# Design review of a minibinder against ribosomal protein bS20

The target was the bacterial small ribosomal subunit protein bS20.

Target sequence: MAMHKSAKTRIRRNARRNVLNTARRSGTRTAIKKVDEAVKAGDYAAAMEALKNAQPEIQRSAGKGLLHKRTASRKISRLSARVKTLKK

Starting binder sequence: SDELLNILLAGGKALIEKSAAKLVELYKNGASFKEVEKAAKKLSHEVADIAEDVADELIKVPGAEDIADEFIDTFNDKLHNEFLDVLDDIKDDQ

Predicted structure:
């Protein structure tokens, strides 16, 4: 609930936060996409390298103090499972 | 389905709003900004755990994996923004 802050100030603050969060999420989405592309191509070595590169991006997206680390671990675990499908 | 996702997001929104109201109430009862900030960090983890429990159950349902992922991502964005808005409002009120 708002503490009587003006709607203009809140909108402006949220817009700035949204720009920063969008940039971070774009980097994270790109890193995840590279893992999925390597998995789709059937290239285990490329998928493992992409996963290794994606982990810090996912953790950085989570690590600003307000995103739950359990969510980051879930994303990493699910990507790892997709990569493992290539190995059997 | 879009219907399931909309139901989950509505419930998630209600949970987030109720949780944010607890932070505002804590402040109105005399807590300092630093005390509210500490409570917000603890409460956000507790609320996010509830959402993660929902996602864990959804993943067990065939075909619901993408819904679970979208729910948790959207929920976390909304949680983050709402709690930051409350903290910023309290800081500006001082």
């Amino acid at each position: 609930m708002a503490m009587h802050k003006s709607a203009k100030t809140r909108i402006r603050r949220n817009a700035r936060r949204n720009v920063l969060n969008t940039a971070r999420r774009s980097g994270t989405r790109t890193a995840i996409k590279k893992v999925d592309e390597a998995v789709k191509a059937g290239d285990y070595a490329a998928a493992m390298e992409a996963l290794k590169n994606a982990q810090p991006e996912i953790q950085r997206s989570a690590g600003k103090g307000l995103l739950h680390k359990r969510t980051a671990s879930r994303k990493i675990s699910r990507l790892s499972a997709r990569v493992k499908t290539l190995k059997k | 389905s879009d219907e399931l996702l909309n139901i989950l997001l509505a419930g998630g929104k209600a949970l987030i709003e109720k949780s944010a109201a607890k932070l505002v109430e804590l402040y109105k009862n005399g807590a300092s900004f630093k005390e509210v900030e500490k409570a917000a960090k603890k409460l956000s983890h507790e609320v996010a755990d509830i959402a993660e429990d929902v996602a864990d159950e959804l993943i067990k349902v065939p075909g619901a994996e993408d819904i679970a992922d979208e729910f948790i991502d959207t929920f976390n964005d909304k949680l983050h923004n709402e709690f930051l808005d409350v903290l910023d409002d309290i800081k500006d009120d001082q």

All structures were modelled, and all effects on binding were predicted from those models rather than measured.

## Lys13Glu + Lys22Glu + His80Ser + Leu84Gln

This mutant reversed two charges on binder helix 1 and put polar side chains at positions 80 and 84 on helix 3. The starting design had no reliable pose, so the old contacts were unknown. The predicted effect was roughly neutral. The mutant could not be placed either, and the start remained the baseline.

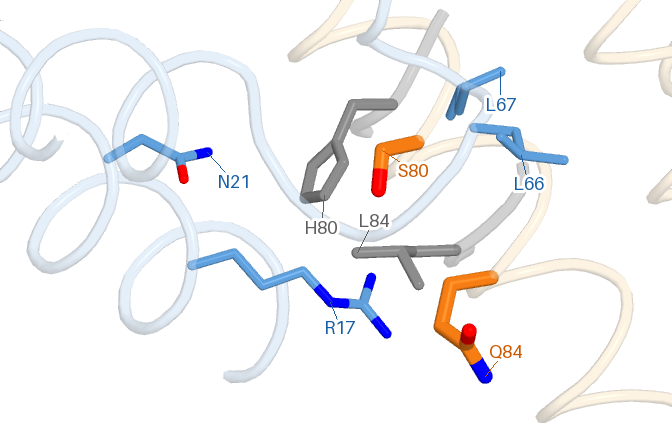
Leu84Gln and His80Ser, with old side chains in gray, new ones in orange, and target Arg17, Asn21, Leu66 and Leu67 in blue. In every panel, a dashed line is a polar contact in that particular model; the text follows the consensus of the predictions, so the two can differ.

## Asp49Asn + Asn76Tyr + Asp85Asn + Asp92Glu

Two binder aspartates became amides, another was lengthened, and position 76 gained a ring; none had assignable contacts beforehand. The mutant far outperformed the start in silico and became the baseline.

A defined pose emerged. Binder Asn49 hydrogen-bonded to target Arg70, Tyr76 rested against target His68, Asn85 hydrogen-bonded to target Asn14 and Arg17, and Glu92 formed salt bridges with target Lys5 and Arg13. Anchoring at well-separated sites may have fixed the orientation, although no single swap could be credited.

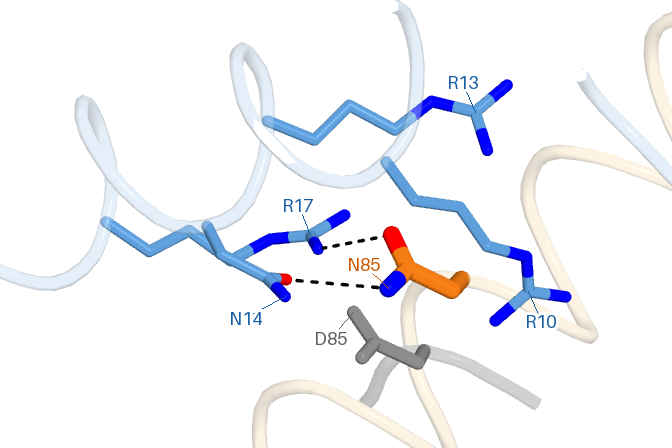
Asp85Asn with target Arg10, Arg13, Asn14 and Arg17.

## Ile72Val + Tyr76Met

Binder Ile72, which grazed target Thr71 and Arg74, was shortened, and methionine replaced the ring lying against target His68. The predicted effect was negative, and the baseline stood. Val72 kept only a faint contact with Thr71, and Met76 found no lasting partner. Lost aromatic packing plausibly outweighed the contacts gained nearby.

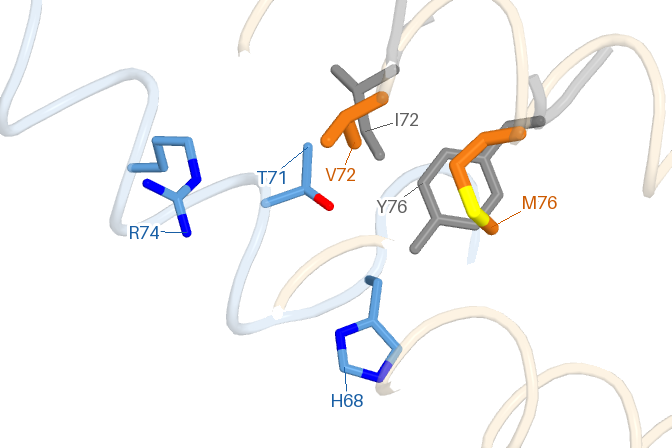
Ile72Val and Tyr76Met with target His68, Thr71 and Arg74.

## Asp56Gly + Ile59Lys

On binder helix 2, Asp56 had paired with target Arg70 and Arg74, while Ile59 leaned on Arg74. The glycine and lysine version was far inferior by the score and was dropped. It had no dependable pose. Removing an acid and adding a base beside arginines probably spoiled the charge match, and glycine may have loosened the helix.

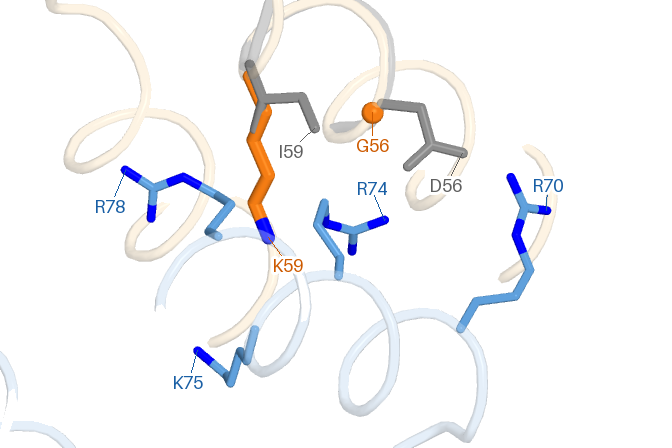
Ile59Lys and Asp56Gly laid onto the baseline pose, with target Arg70, Arg74, Lys75 and Arg78.

## His45Lys + Asn49Asp + Asp53Asn + Asn85Asp

Binder His45 had brushed target His68, Asn49 and Asp53 had engaged target Arg70, and Asn85 had hydrogen-bonded to target Asn14 and Arg17. The swaps were expected to hurt and were not kept.

Lys45 made no steady contact, and the salt bridge to Arg70 moved from position 53 to 49. Asp85 paired with target Arg13 and Arg17 but lost its bond to Asn14. Extra salt bridges apparently did not guarantee a better fit.

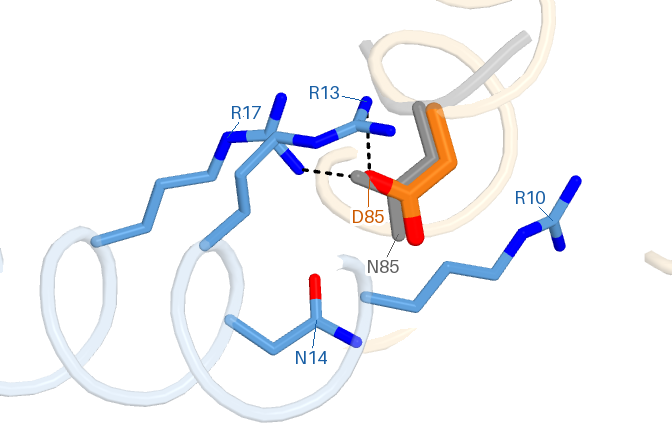
Asn85Asp with target Arg10, Arg13, Asn14 and Arg17.

## Asp56Leu + Glu92Ser

These swaps removed two binder acids: Asp56, which bridged target Arg70 and Arg74, and Glu92, which bridged target Lys5 and Arg13. The predicted effect was strongly negative, leaving the baseline unchanged. No clear pose survived, probably because neither leucine nor serine could replace the charge pairing at these distant anchors.

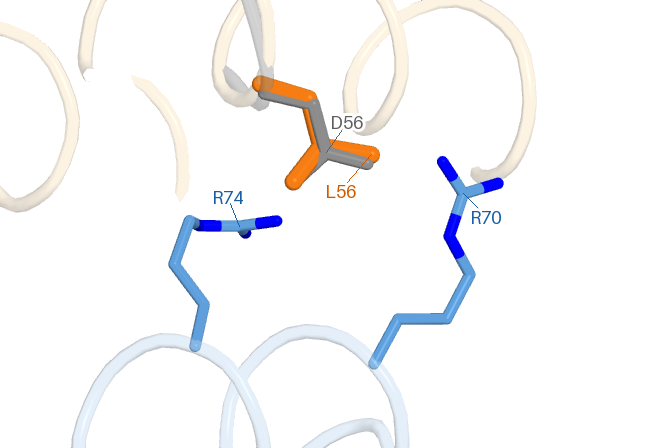
Asp56Leu laid onto the baseline pose, with target Arg70 and Arg74.

## Ile72Ala + Asp88Glu

Binder Ile72, in light contact with target Thr71 and Arg74, was trimmed, and Asp88, paired with target Arg13 and Arg17, was lengthened. The mutant was superior by the score and became the baseline.

Glu88 kept those salt bridges and also lay along Arg13, while Ala72 retained its light contacts. Binder Glu52 gained a hydrogen bond to the target Thr71 backbone, Asp69 paired with target Arg74, and Tyr76 reached target Leu66, although Asn81 lost its bond to target Asn18. Longer reach at 88, less bulk at 72, or both may have improved the seating.

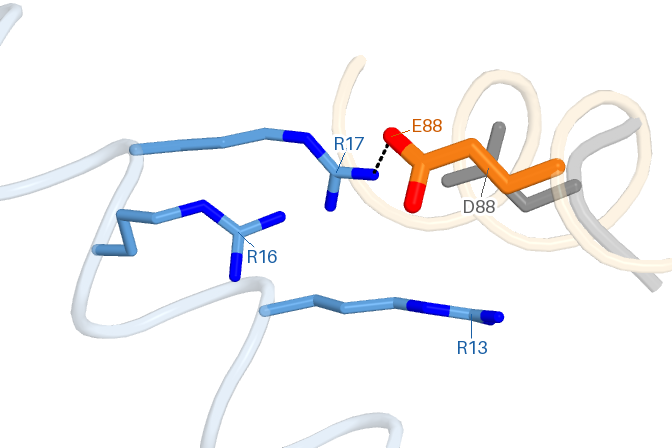
Asp88Glu with target Arg13, Arg16 and Arg17.

## Val24Arg + Asp53Leu + Asp69His + Asn85Arg

Binder Val24 had touched target Met3, Asp53 had paired with target Arg70, Asp69 with target Arg74 and Arg78, and Asn85 had bonded to target Arg13, Asn14 and Arg17. The mutant underperformed badly in silico and was discarded.

The pose shifted: His69 met target Ile32 and Asp36, and the other new residues had no stable partners. Losing acids while adding arginines likely made the binder a poor match for the original basic surface.

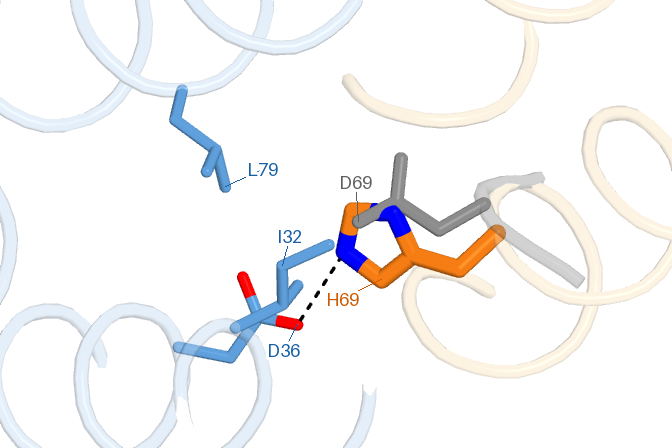
Asp69His with target Ile32, Asp36 and Leu79, the old binder laid onto the new pose.

## Tyr27Trp + Asp53Glu

Both swaps preserved chemistry while adding size, at binder Tyr27 against target Met3 and at Asp53 opposite target Arg70. They were expected to hurt severely, so the baseline held. The mutant could not be placed reliably, leaving no contacts to explain the loss. Either site may have been sensitive to side-chain size.

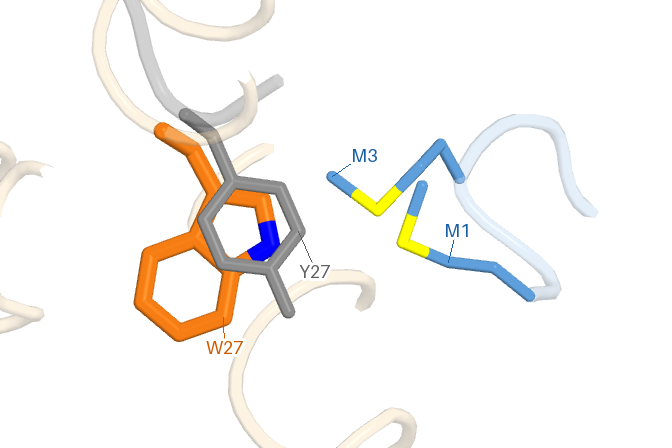
Tyr27Trp with target Met1 and Met3.

## Val24Ala + Asn49Leu + Asp66Asn + Glu92Gln

Binder Val24 had rested on target Met3, Asn49 had bonded to target Arg70, Asp66 had paired with target Arg78, and Glu92 with target Lys5 and Arg13. The mutant was inferior by the score and was set aside.

Ala24, Leu49 and Asn66 only skimmed the target. Gln92 still touched Lys5 and hydrogen-bonded to Arg13, but without salt bridges. Several modest losses probably added up.

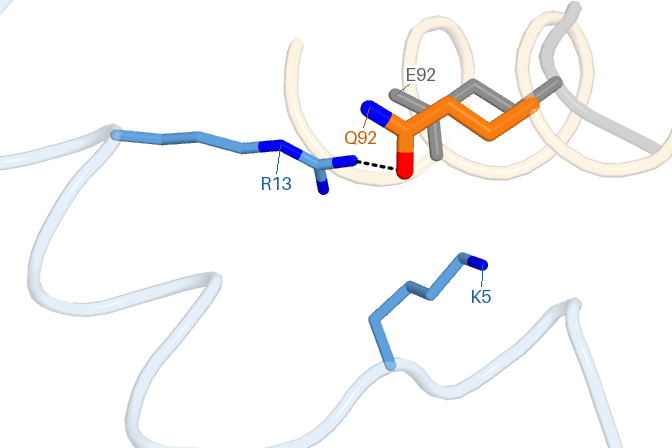
Glu92Gln with target Lys5 and Arg13.

## Asp53Trp + Ala72Leu

Bulky residues replaced binder Asp53, a partner of target Arg70, and Ala72, which grazed target Thr71 and Arg74. The predicted effect was sharply negative, and neither swap was retained.

Trp53 made no persistent contact. Leu72 pressed against Arg74, but binder Asp66 and Asp69 lost salt bridges to target Arg78 and Arg74, respectively. New contacts, including binder Glu65 pairing with Arg78, seemingly could not compensate.

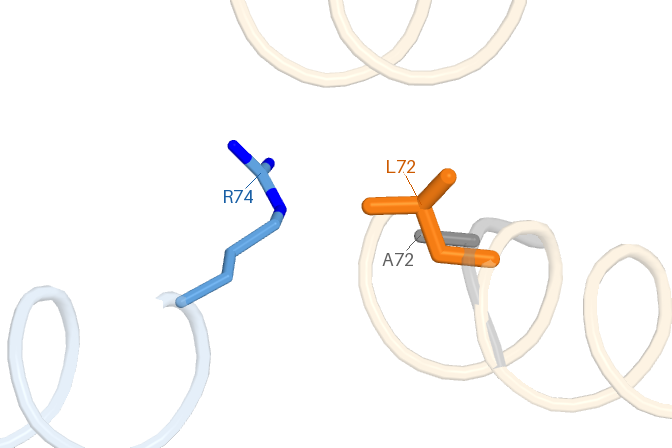
Ala72Leu with target Arg74, the old binder laid onto the new pose.

## Val24Arg + Asp73Trp + Tyr76Ser + Asn85Asp

Binder Val24 had contacted target Met3, Asp73 had paired with target Lys75, Tyr76 had covered target Leu66, Leu67 and His68, and Asn85 had bonded to target Arg13, Asn14 and Arg17. The mutant was far inferior by the score, and the baseline stayed.

Arg24 lost Met3, while Trp73 lay against target Arg25, Thr28 and Leu67. Ser76 touched Leu67 and bonded to the His68 backbone, and Asp85 formed salt bridges while keeping Asn14 this time. Reduced packing at 24 and 76 may have mattered more than these gains.

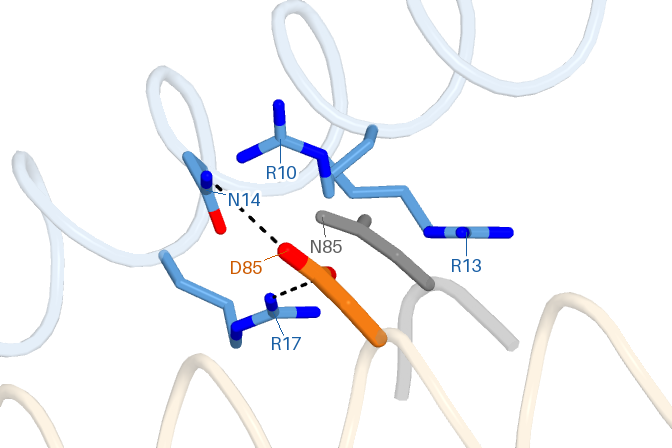
Asn85Asp with target Arg10, Arg13, Asn14 and Arg17.

## Glu52Asp + Asp53Ser + Asn81Glu + Glu88Asn

Binder Glu52 had nestled among target His68, Arg70, Thr71 and Arg74. Asp53 had paired with target Arg70, Asn81 had touched target Asn14, and Glu88 had bridged target Arg13 and Arg17. The mutant underperformed heavily in silico and was rejected. Its pose was unresolved, perhaps because shortening one acid and removing two others weakened both basic contact patches.

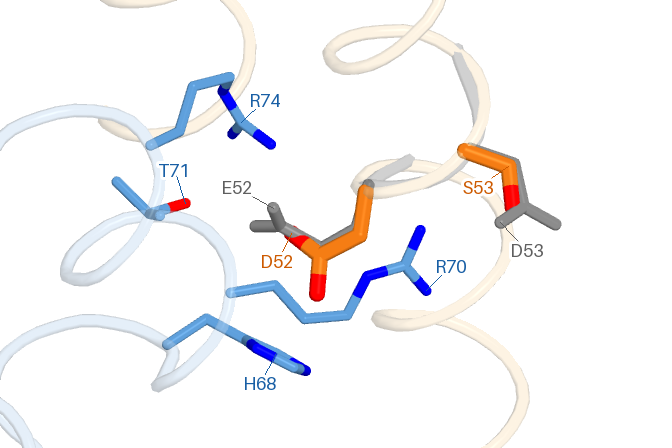
Glu52Asp and Asp53Ser laid onto the baseline pose, with target His68, Arg70, Thr71 and Arg74.

## Asp69Lys + Glu92Gln

Binder Asp69, paired with target Arg74 and Arg78, had its charge reversed, and Glu92, paired with target Lys5 and Arg13, was neutralized. The combination was expected to hurt greatly and was not adopted. No trustworthy pose remained. Since an earlier mutant had kept a pose with Gln92, repulsion at Lys69 was the likelier cause.

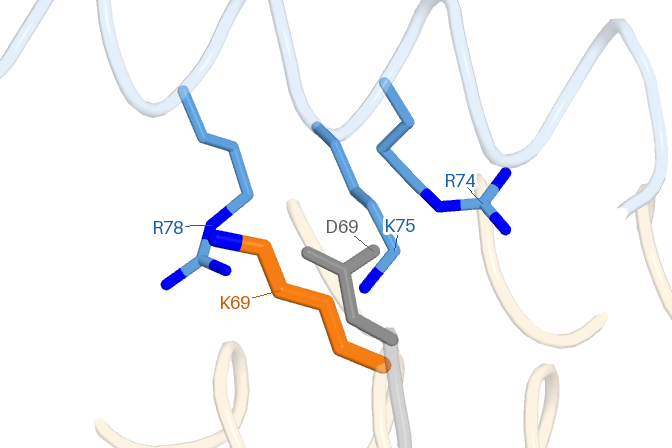
Asp69Lys laid onto the baseline pose, with target Arg74, Lys75 and Arg78.

## Ala51Gly + His80Gln

Binder Ala51 had no consistent target contact, and His80 only brushed target Gly65. The predicted effect of glycine and glutamine here was positive, and both entered the baseline.

Gln80 hydrogen-bonded to the Gly65 backbone, Gly51 still had no partner, and binder Asp69 lost its salt bridge to target Arg74. A flexible amide plausibly suited the exposed loop backbone, though an indirect contribution from Gly51 could not be excluded.

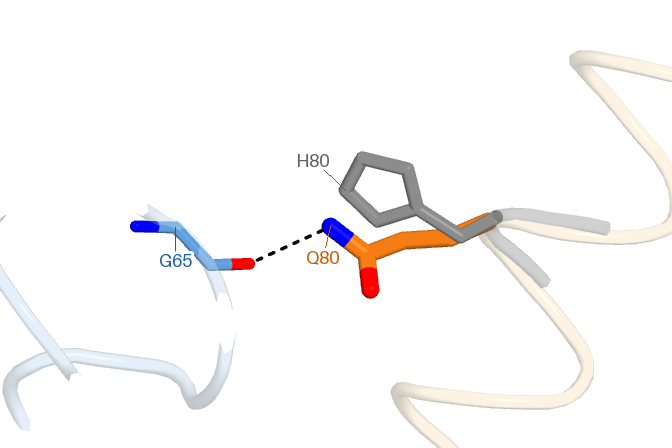
His80Gln with target Gly65.

## Asn49Gln + Glu52Gln + Leu84Tyr + Asp89Val

Binder Asn49 had bonded to target Arg70, Glu52 had paired with target Arg74, Leu84 had lain on target Arg17, and Asp89 had bridged target Arg10 and Arg13. The mutant was far inferior by the score and was not carried forward.

Gln49 and Tyr84 kept their partners, but Gln52 held Arg74 by hydrogen bonding alone, and Val89 merely grazed target Met3. Binder Asn85 and Glu88 also lost their bonds to Arg17. Removing the acids probably unravelled a wider polar network.

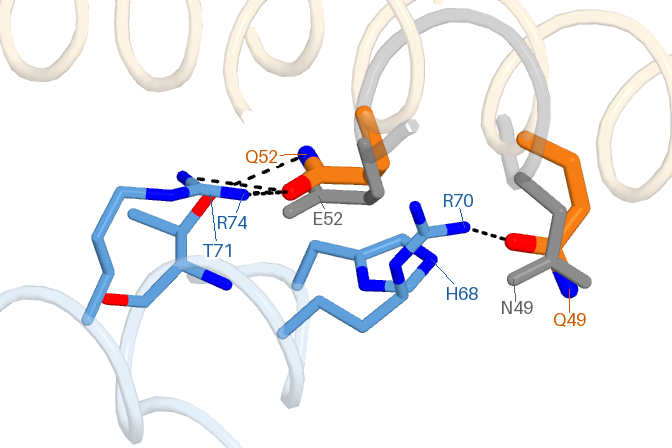
Glu52Gln and Asn49Gln with target His68, Arg70, Thr71 and Arg74.

## The resulting design

The best design was the baseline established by Ala51Gly + His80Gln. It carried Asp49Asn + Ala51Gly + Ile72Ala + Asn76Tyr + His80Gln + Asp85Asn + Asp88Glu + Asp92Glu, far outperformed the start in silico, and had a confidently modelled interface.

Final sequence: SDELLNILLAGGKALIEKSAAKLVELYKNGASFKEVEKAAKKLSHEVANIGEDVADELIKVPGAEDIADEFADTFYDKLQNEFLNVLEDIKEDQ

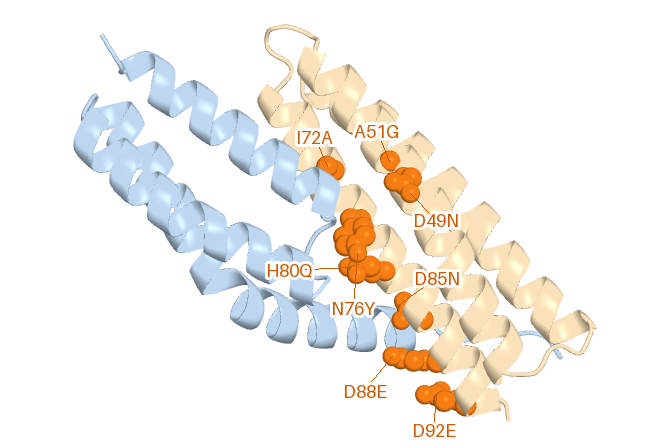
The final complex, with the target in pale blue, the binder in pale orange, and side chains that differ from the start as orange spheres.

## What bS20 wants from a binder

The predictions favored an acidic binder face spanning two basic target patches. Binder Glu52, Asp53, Asp56, Asp66, Asp69 and Asp73 met target Arg70, Arg74, Lys75 and Arg78. Binder Glu82, Glu88, Asp89 and Glu92 met target Lys5, Arg10, Arg13 and Arg17.

Among these acids, the predictions favored neutral amides at binder positions 49, 80 and 85, a small residue at 72, and an aromatic ring at 76 against the target's Leu66–His68 loop. Binder Val24, Tyr27 and Ile90 supplied nonpolar contact with target Met3.

Mutants that removed interface acids, placed bases opposite target arginines or gave up Tyr76 were disfavored, as was every mutant replacing Asp53, even with glutamate. Because swaps always came in groups, each single-position preference remained an inference.